# Editing a minibinder against a DUF4303 protein

The target is a DUF4303 domain-containing protein from Gammaproteobacteria, possibly just one domain of it. The site spans helices, strands and loops, and the binder is a helical minibinder of 66 residues.

Target sequence: MEPIKKDELVEALVSAAIPSVENFFKEHAGERFFGLAVEILAEEGYFHVGASSEESFQSTIDSYSKSGESMEEIMGEGIRWNNQEWQYFDLNYDCMIWQEKWKSTLEKLNKYKEHMRNLTDSEWDAAQEEFSALFQSAGEEAYRQIIDSGVLNSVTKTHDFRSWVFEHHDVF

Starting binder: MSGKQLFILKDVIAEIVKNNDYETARARVEAILDFLFDEGLITEENVAAQYDFFNREAHSKFGRQR

Folding the sequences together gives this model.
């Protein structure tokens, strides 16, 4: 059983993400953003869009300063440029726009997960690897289409603003 | 545990996060993982991966935790 065609998955991701992202930035129009990161959790079929602004990052600065971290450490790759430290980690969580537009695709993915539960362990391993590769590829293409849509053009950005997409790997 | 079983465990963790506040969810996940580890059913690496998944689920729902 094939879970979903790549082109269908890309279209579903783009169609759900653009209005969700647009609404988020509209609601946060007074903030100066330095980062937007798309994290693909391919094994889970998750597409996390995160963002960080100087205003939201201030609470992270305050927290780490109380814990004794230097400003050099706070402004570095381990904190400032690490989406796991961002207040707006997953813009799509509790977003009604995302939930409504993603619902039908989520249902298809859940049916595929149910099918996978009936596989043997070795069959499951192979299917999971194939699904993960499909989802990662679709998510990377969706990211490109989202950026190319111009949805971020109206976002107030810092001079060092970055956006990127990456695959989450389970870490030890 | 097999890869399938470990993935099903992630589904359990996601449900725990969905239905509980952070402190309750954390405590329940810790109890489950401690039990499985103490029984030799999962490795130290498995535990780390499950906590990584829990932390991502929790971050999505509750925001940044200290």

Every structure and outcome here is a model's prediction, not an experimental result.

The binder's first helix lies near target E43, E44, K113, R117 and W124. Its third helix and tail run past target Y46, Q84, E85, F89, Y93 and H168. Each variant is compared with the template, the best design so far. Residues are the binder's unless marked as the target's.

## I8A+E44D

Q: Might the I8A+E44D variant be expected to bind more poorly?

A: No; binding should be similar. A8 only grazes target R117, where I8 packs, and binder position 44 hardly touches the target either way. Neither side chain seems essential, and the template stays.

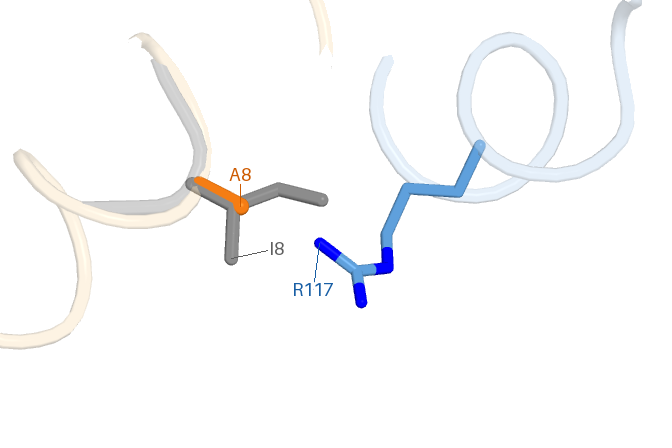
I8A beside target R117, with the old side chain gray, the new one orange and target residues blue. In every panel, a dashed line is a polar contact in that particular model; some don't hold up in repeat predictions, and the text doesn't count them.

## H59N+S60W

Q: Is the H59N+S60W variant a stronger binder?

A: No, it is predicted to be much weaker. N59 loses the histidine's hydrogen bonds to the backbone of target Q84 and W86. W60 still reaches target D90 and Y93, but D52 loses its bond to target H168. The bulky tryptophan may displace the third helix.

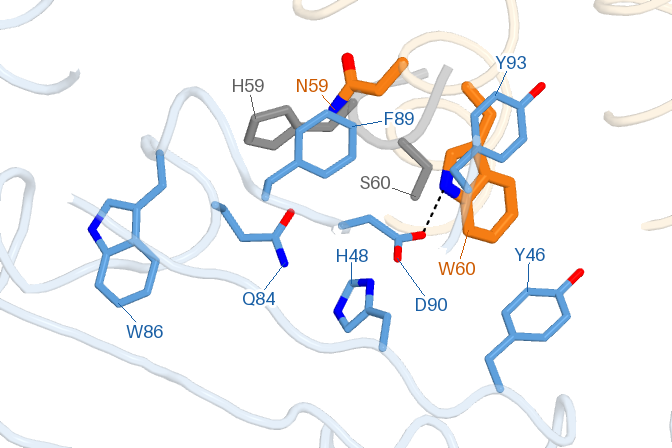
H59N and S60W near target Q84, W86, F89, D90 and Y93.

## F7H+E44L+F53W

Q: True or false: F7H+E44L+F53W strengthens binding.

A: False; predicted binding is essentially unchanged. H7 hydrogen-bonds to target E43 and E44, W53 adds packing on target L41, and L44 makes no lasting contact. Lost bonds to target Y46 and H168 may offset the gains. The template stays.

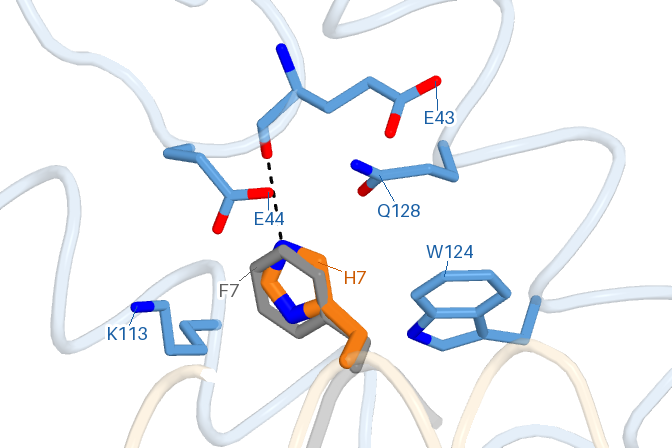
F7H among target E43, E44, K113 and W124.

## Q50A+R56Q+R64H

Q: Does Q50A+R56Q+R64H make this binder stickier?

A: Yes, it is predicted to be stickier, and it becomes the template. Q56 gives up arginine's packing on target F89 and bond to target H168, but packs on target L41 and hydrogen-bonds to target Q84. H64 replaces a salt bridge with hydrogen bonds to target E85 and the Q84 backbone. Position 50 stays off the interface. The shorter polar side chains may fit better, though no edit is tested alone.

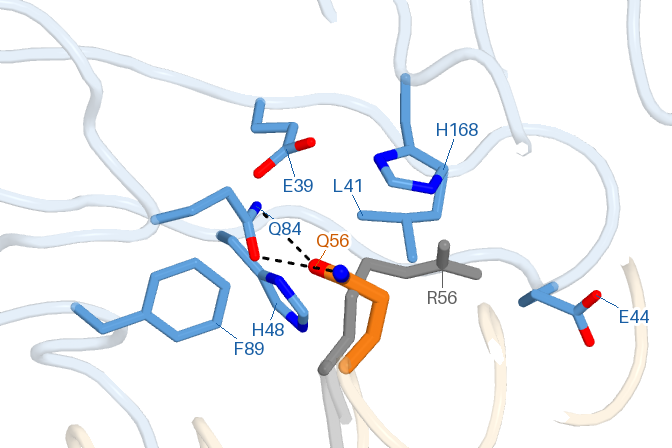
R56Q near target L41, Q84, F89 and H168.

## K4A+E57D

Q: Is K4A+E57D favourable or unfavourable for binding?

A: Strongly unfavourable, the model predicts. K4 hydrogen-bonds to the backbone of target R117 and L119, which alanine's side chain cannot do. The shorter D57 also loses its bond to target Y46. Either loss could matter.

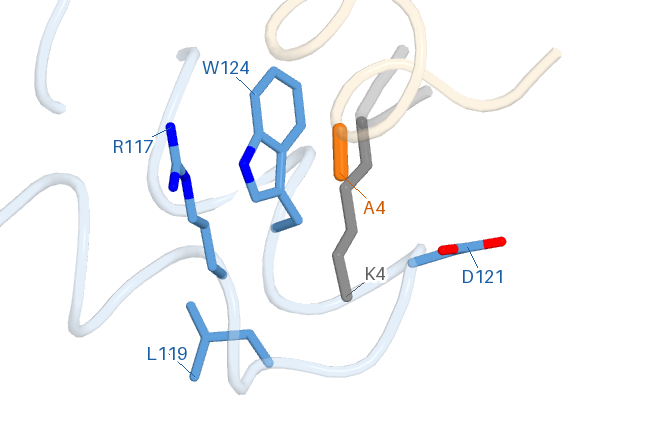
K4A beside target R117, L119, D121 and W124.

## K4I+Q56Y

Q: How does K4I+Q56Y change binding?

A: It sharply erodes predicted binding, and the model cannot place the binder reliably. Isoleucine lacks the amine K4 offers the target backbone, and tyrosine may crowd the space between target L41 and Q84, but both explanations are guesses.

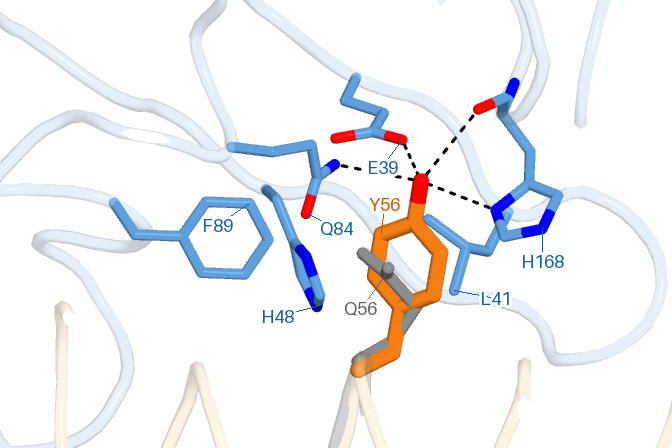
Q56Y near target L41, Q84 and H168.

## F7D+H59R

Q: Might the F7D+H59R variant be expected to bind more poorly?

A: No; it should bind better, and both edits join the template. F7 only packs on target K113 and W124, whereas D7 forms salt bridges with target K113 and R117 and still touches W124. Charge pairing plausibly outweighs having target E44 nearby. R59 keeps the histidine's contacts with target Q84 and F89, and K4 gains a salt bridge to target D121.

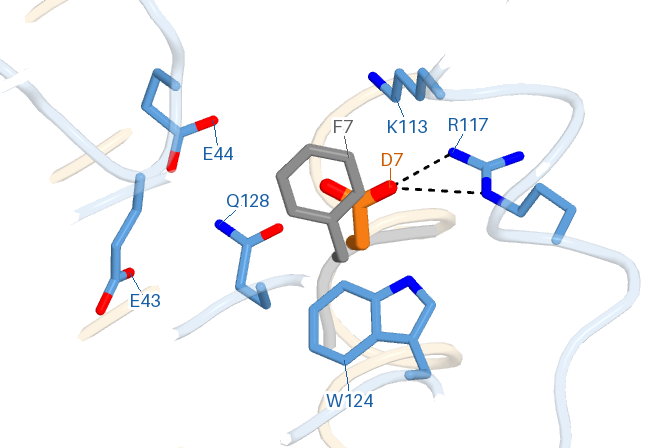
F7D near target E44, K113, R117 and W124.

## E45K+E57N+R59S+H64S

Q: Is the E45K+E57N+R59S+H64S variant a stronger binder?

A: No, it is predicted to be far weaker, with no dependable pose. The edits shorten three side chains that hydrogen-bond to target Y46, Q84, Y64 and E85, and reverse a charge, so the cause is unclear.

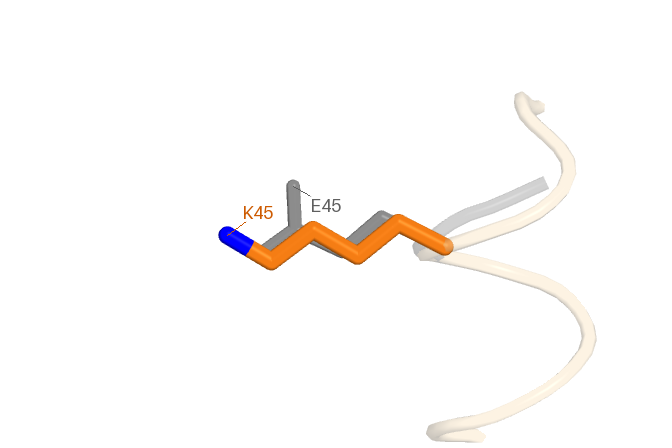
E45K overlaid on the template's pose, with no target residue close enough to draw.

## E45K+K61R

Q: True or false: E45K+K61R strengthens binding.

A: False; predicted binding gets much weaker, again without a trustworthy pose. E45 has no steady target contact, and K61, which packs on target Y93, changes conservatively. The contacts don't explain this, though E45K's recurrence makes it a suspect.

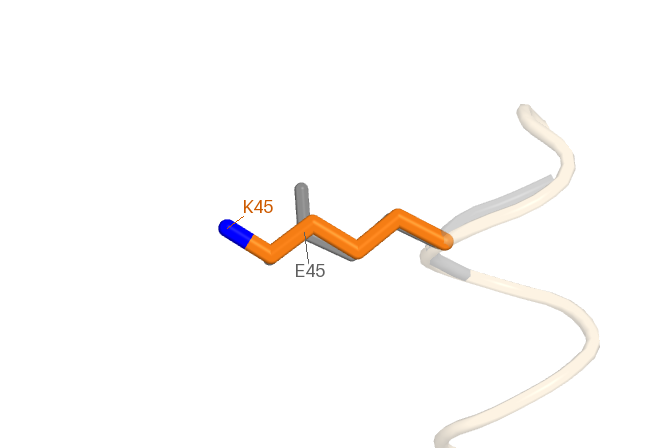
E45K laid onto the template's pose, with no target residue in drawing range.

## S2V+G3S+K4R+R59Q

Q: Does S2V+G3S+K4R+R59Q make this binder stickier?

A: No, far less sticky in the model. R4 keeps lysine's bonds to target L119 and D121 but stops packing on target R117. Q59 still hydrogen-bonds to target Q84 but no longer packs on it. V2 reaches target E43, while S3 only brushes target W124. These modest shifts don't readily explain so large a drop.

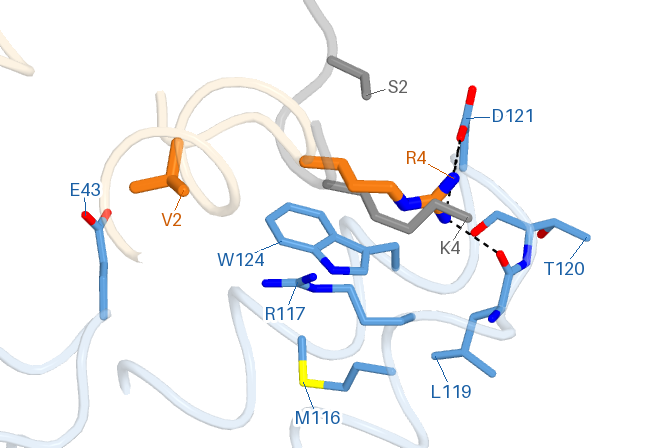
K4R and S2V near target E43, R117, L119, D121 and W124.

## K10M+E45R+F53I

Q: Is K10M+E45R+F53I favourable or unfavourable for binding?

A: Very unfavourable, by prediction. The binder adopts a different pose, with R45 taking the spot K4 held at target R117, L119 and D121. M10 loses the salt bridges to target E43 and E44, and I53 leaves target Y46. A positive charge at 45 may encourage a competing arrangement.

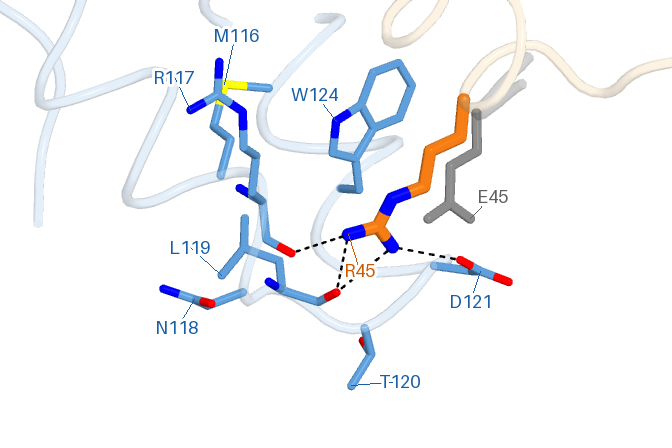
E45R near target R117, L119, D121 and W124, with the old binder laid onto the new pose.

## R28L+N46Q+A49E+E57L

Q: How does R28L+N46Q+A49E+E57L change binding?

A: It boosts predicted binding, and all four edits enter the template. L57 drops the hydrogen bond to target Y46 but keeps the packing, so a nonpolar contact with that ring seems sufficient. L28 and Q46 sit off the interface, and E49 lies near the like charges of target E43 and E44. The contacts single out no clear source of the gain.

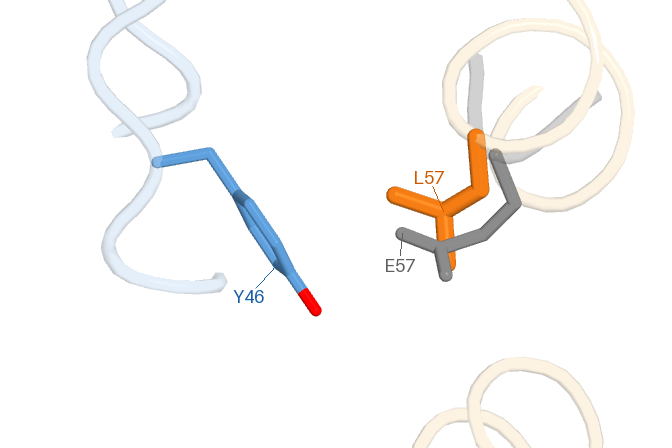
E57L against target Y46.

## F53W+H64S

Q: Might the F53W+H64S variant be expected to bind more poorly?

A: No; binding should be similar, so the template stays. W53 packs on target L41, E44 and Y46 just as F53 does. S64 gives up the bonds to target Y64 and E85, suggesting they are dispensable or offset by new contacts at positions 56 and 60.

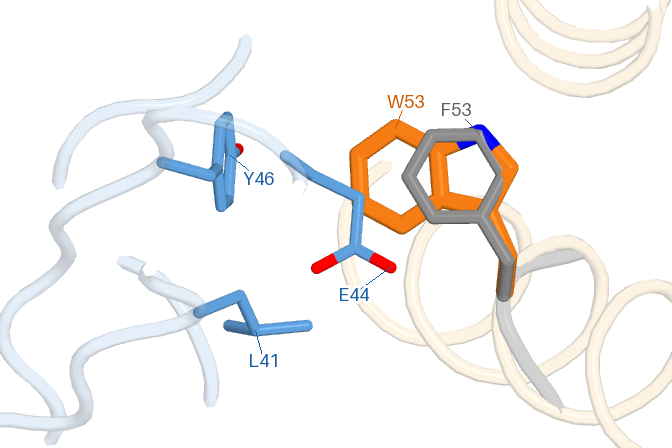
F53W against target L41, E44 and Y46.

## G3S+K4N+R59Y+K61Y

Q: Is the G3S+K4N+R59Y+K61Y variant a stronger binder?

A: No, it is predicted to be much weaker, and its placement is uncertain. Three long, positive side chains disappear together, among them K4, whose salt bridge to target D121 asparagine cannot reproduce. No single edit can be blamed.

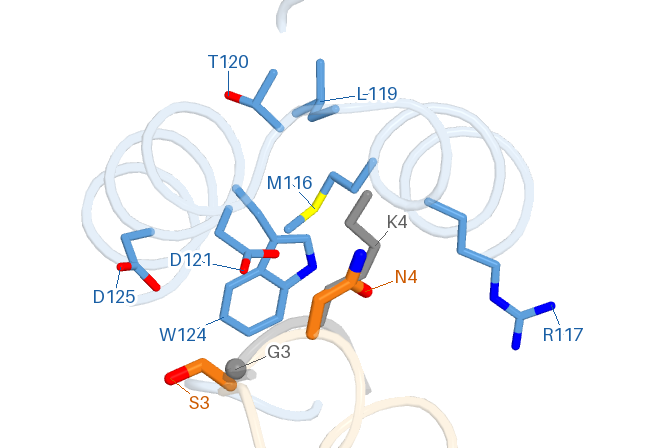
K4N and G3S near target R117, L119, D121 and W124.

## L57Y+K61W

Q: True or false: L57Y+K61W strengthens binding.

A: False; predicted binding gets far weaker. L57 and K61 pack on target Y46 and Y93, whereas the new rings scarcely touch them. S60 also loses a bond to target H48. Flexible aliphatic chains may settle against these tyrosines more easily than bulky aromatics.

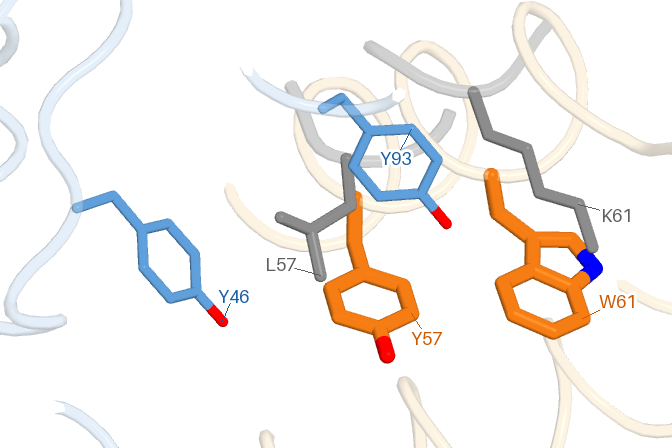
L57Y and K61W beside target Y46 and Y93.

## D7P+F53I

Q: Does D7P+F53I make this binder stickier?

A: No, it is predicted to be less sticky. P7 still touches target W124 but loses the salt bridge to target K113. K4 lets go of target R117 and D121, perhaps because proline disturbs the helix. I53 retains target E44 but misses target L41 and Y46, which either aromatic ring reaches.

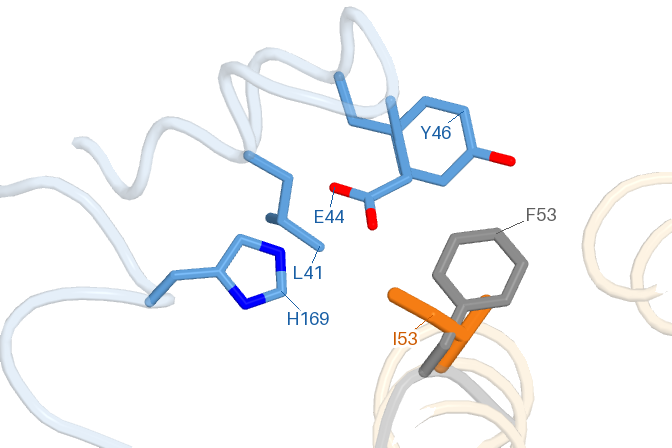
F53I near target L41, E44 and Y46.

## S2K+K4Y+K10L

Q: Is S2K+K4Y+K10L favourable or unfavourable for binding?

A: Strongly unfavourable in the model. Y4 keeps only the packing on target W124, and L10 loses the salt bridges to target E43 and E44. K2 picks up target D121, but that evidently cannot replace what the two original lysines provide.

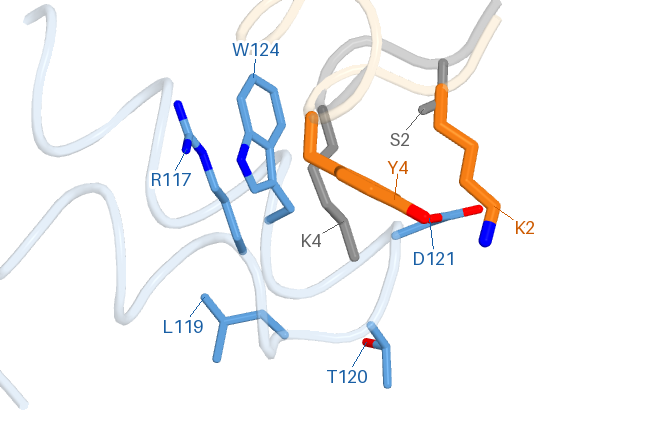
K4Y and S2K near target R117, L119, D121 and W124.

## The resulting design

The best design combines Q50A+R56Q+R64H, F7D+H59R and R28L+N46Q+A49E+E57L. It is predicted to bind far better than the starting design, with a confidently modelled interface.

Final binder: MSGKQLDILKDVIAEIVKNNDYETARALVEAILDFLFDEGLITEEQVAEAYDFFNQLARSKFGHQR

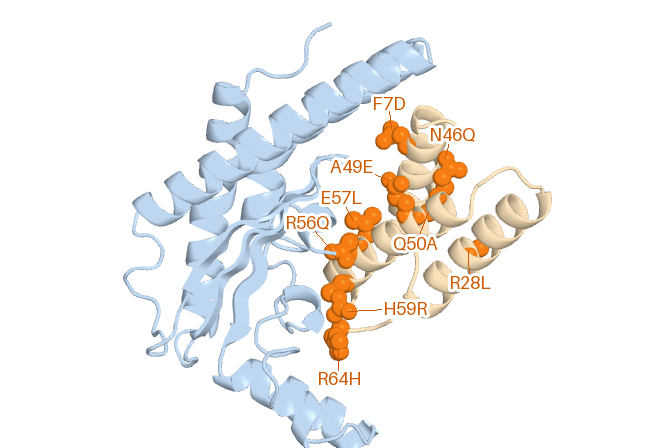
The final complex, with the target pale blue, the binder pale orange and side chains that differ from the start as orange spheres.

## What this target wants

Every variant combines edits, so these preferences are inferences.

On the first helix, the predictions favor matched charges. Lysine at 4 reaches target D121, W124 and the R117 and L119 backbone; every variant replacing it fares far worse, even with arginine. Lysine at 10 meets target E43 and E44, while aspartates at 7 and 11 meet target K113 and R117.

On the third helix, they favor phenylalanine or tryptophan at 53 against target L41 and Y46, with leucine at 57 alongside. Glutamine at 56 and arginine at 59 engage target Q84, and aspartate at 52 bonds to target H168. A small serine at 60 suits target H48 and D90, and lysine at 61 lies on target Y93. Positions 8, 44 and 64 look more forgiving.

The predictions argue against replacing K4 or K10, a positive charge at 45, proline at 7, isoleucine at 53, and bulky aromatics at 56, 57, 60 or 61.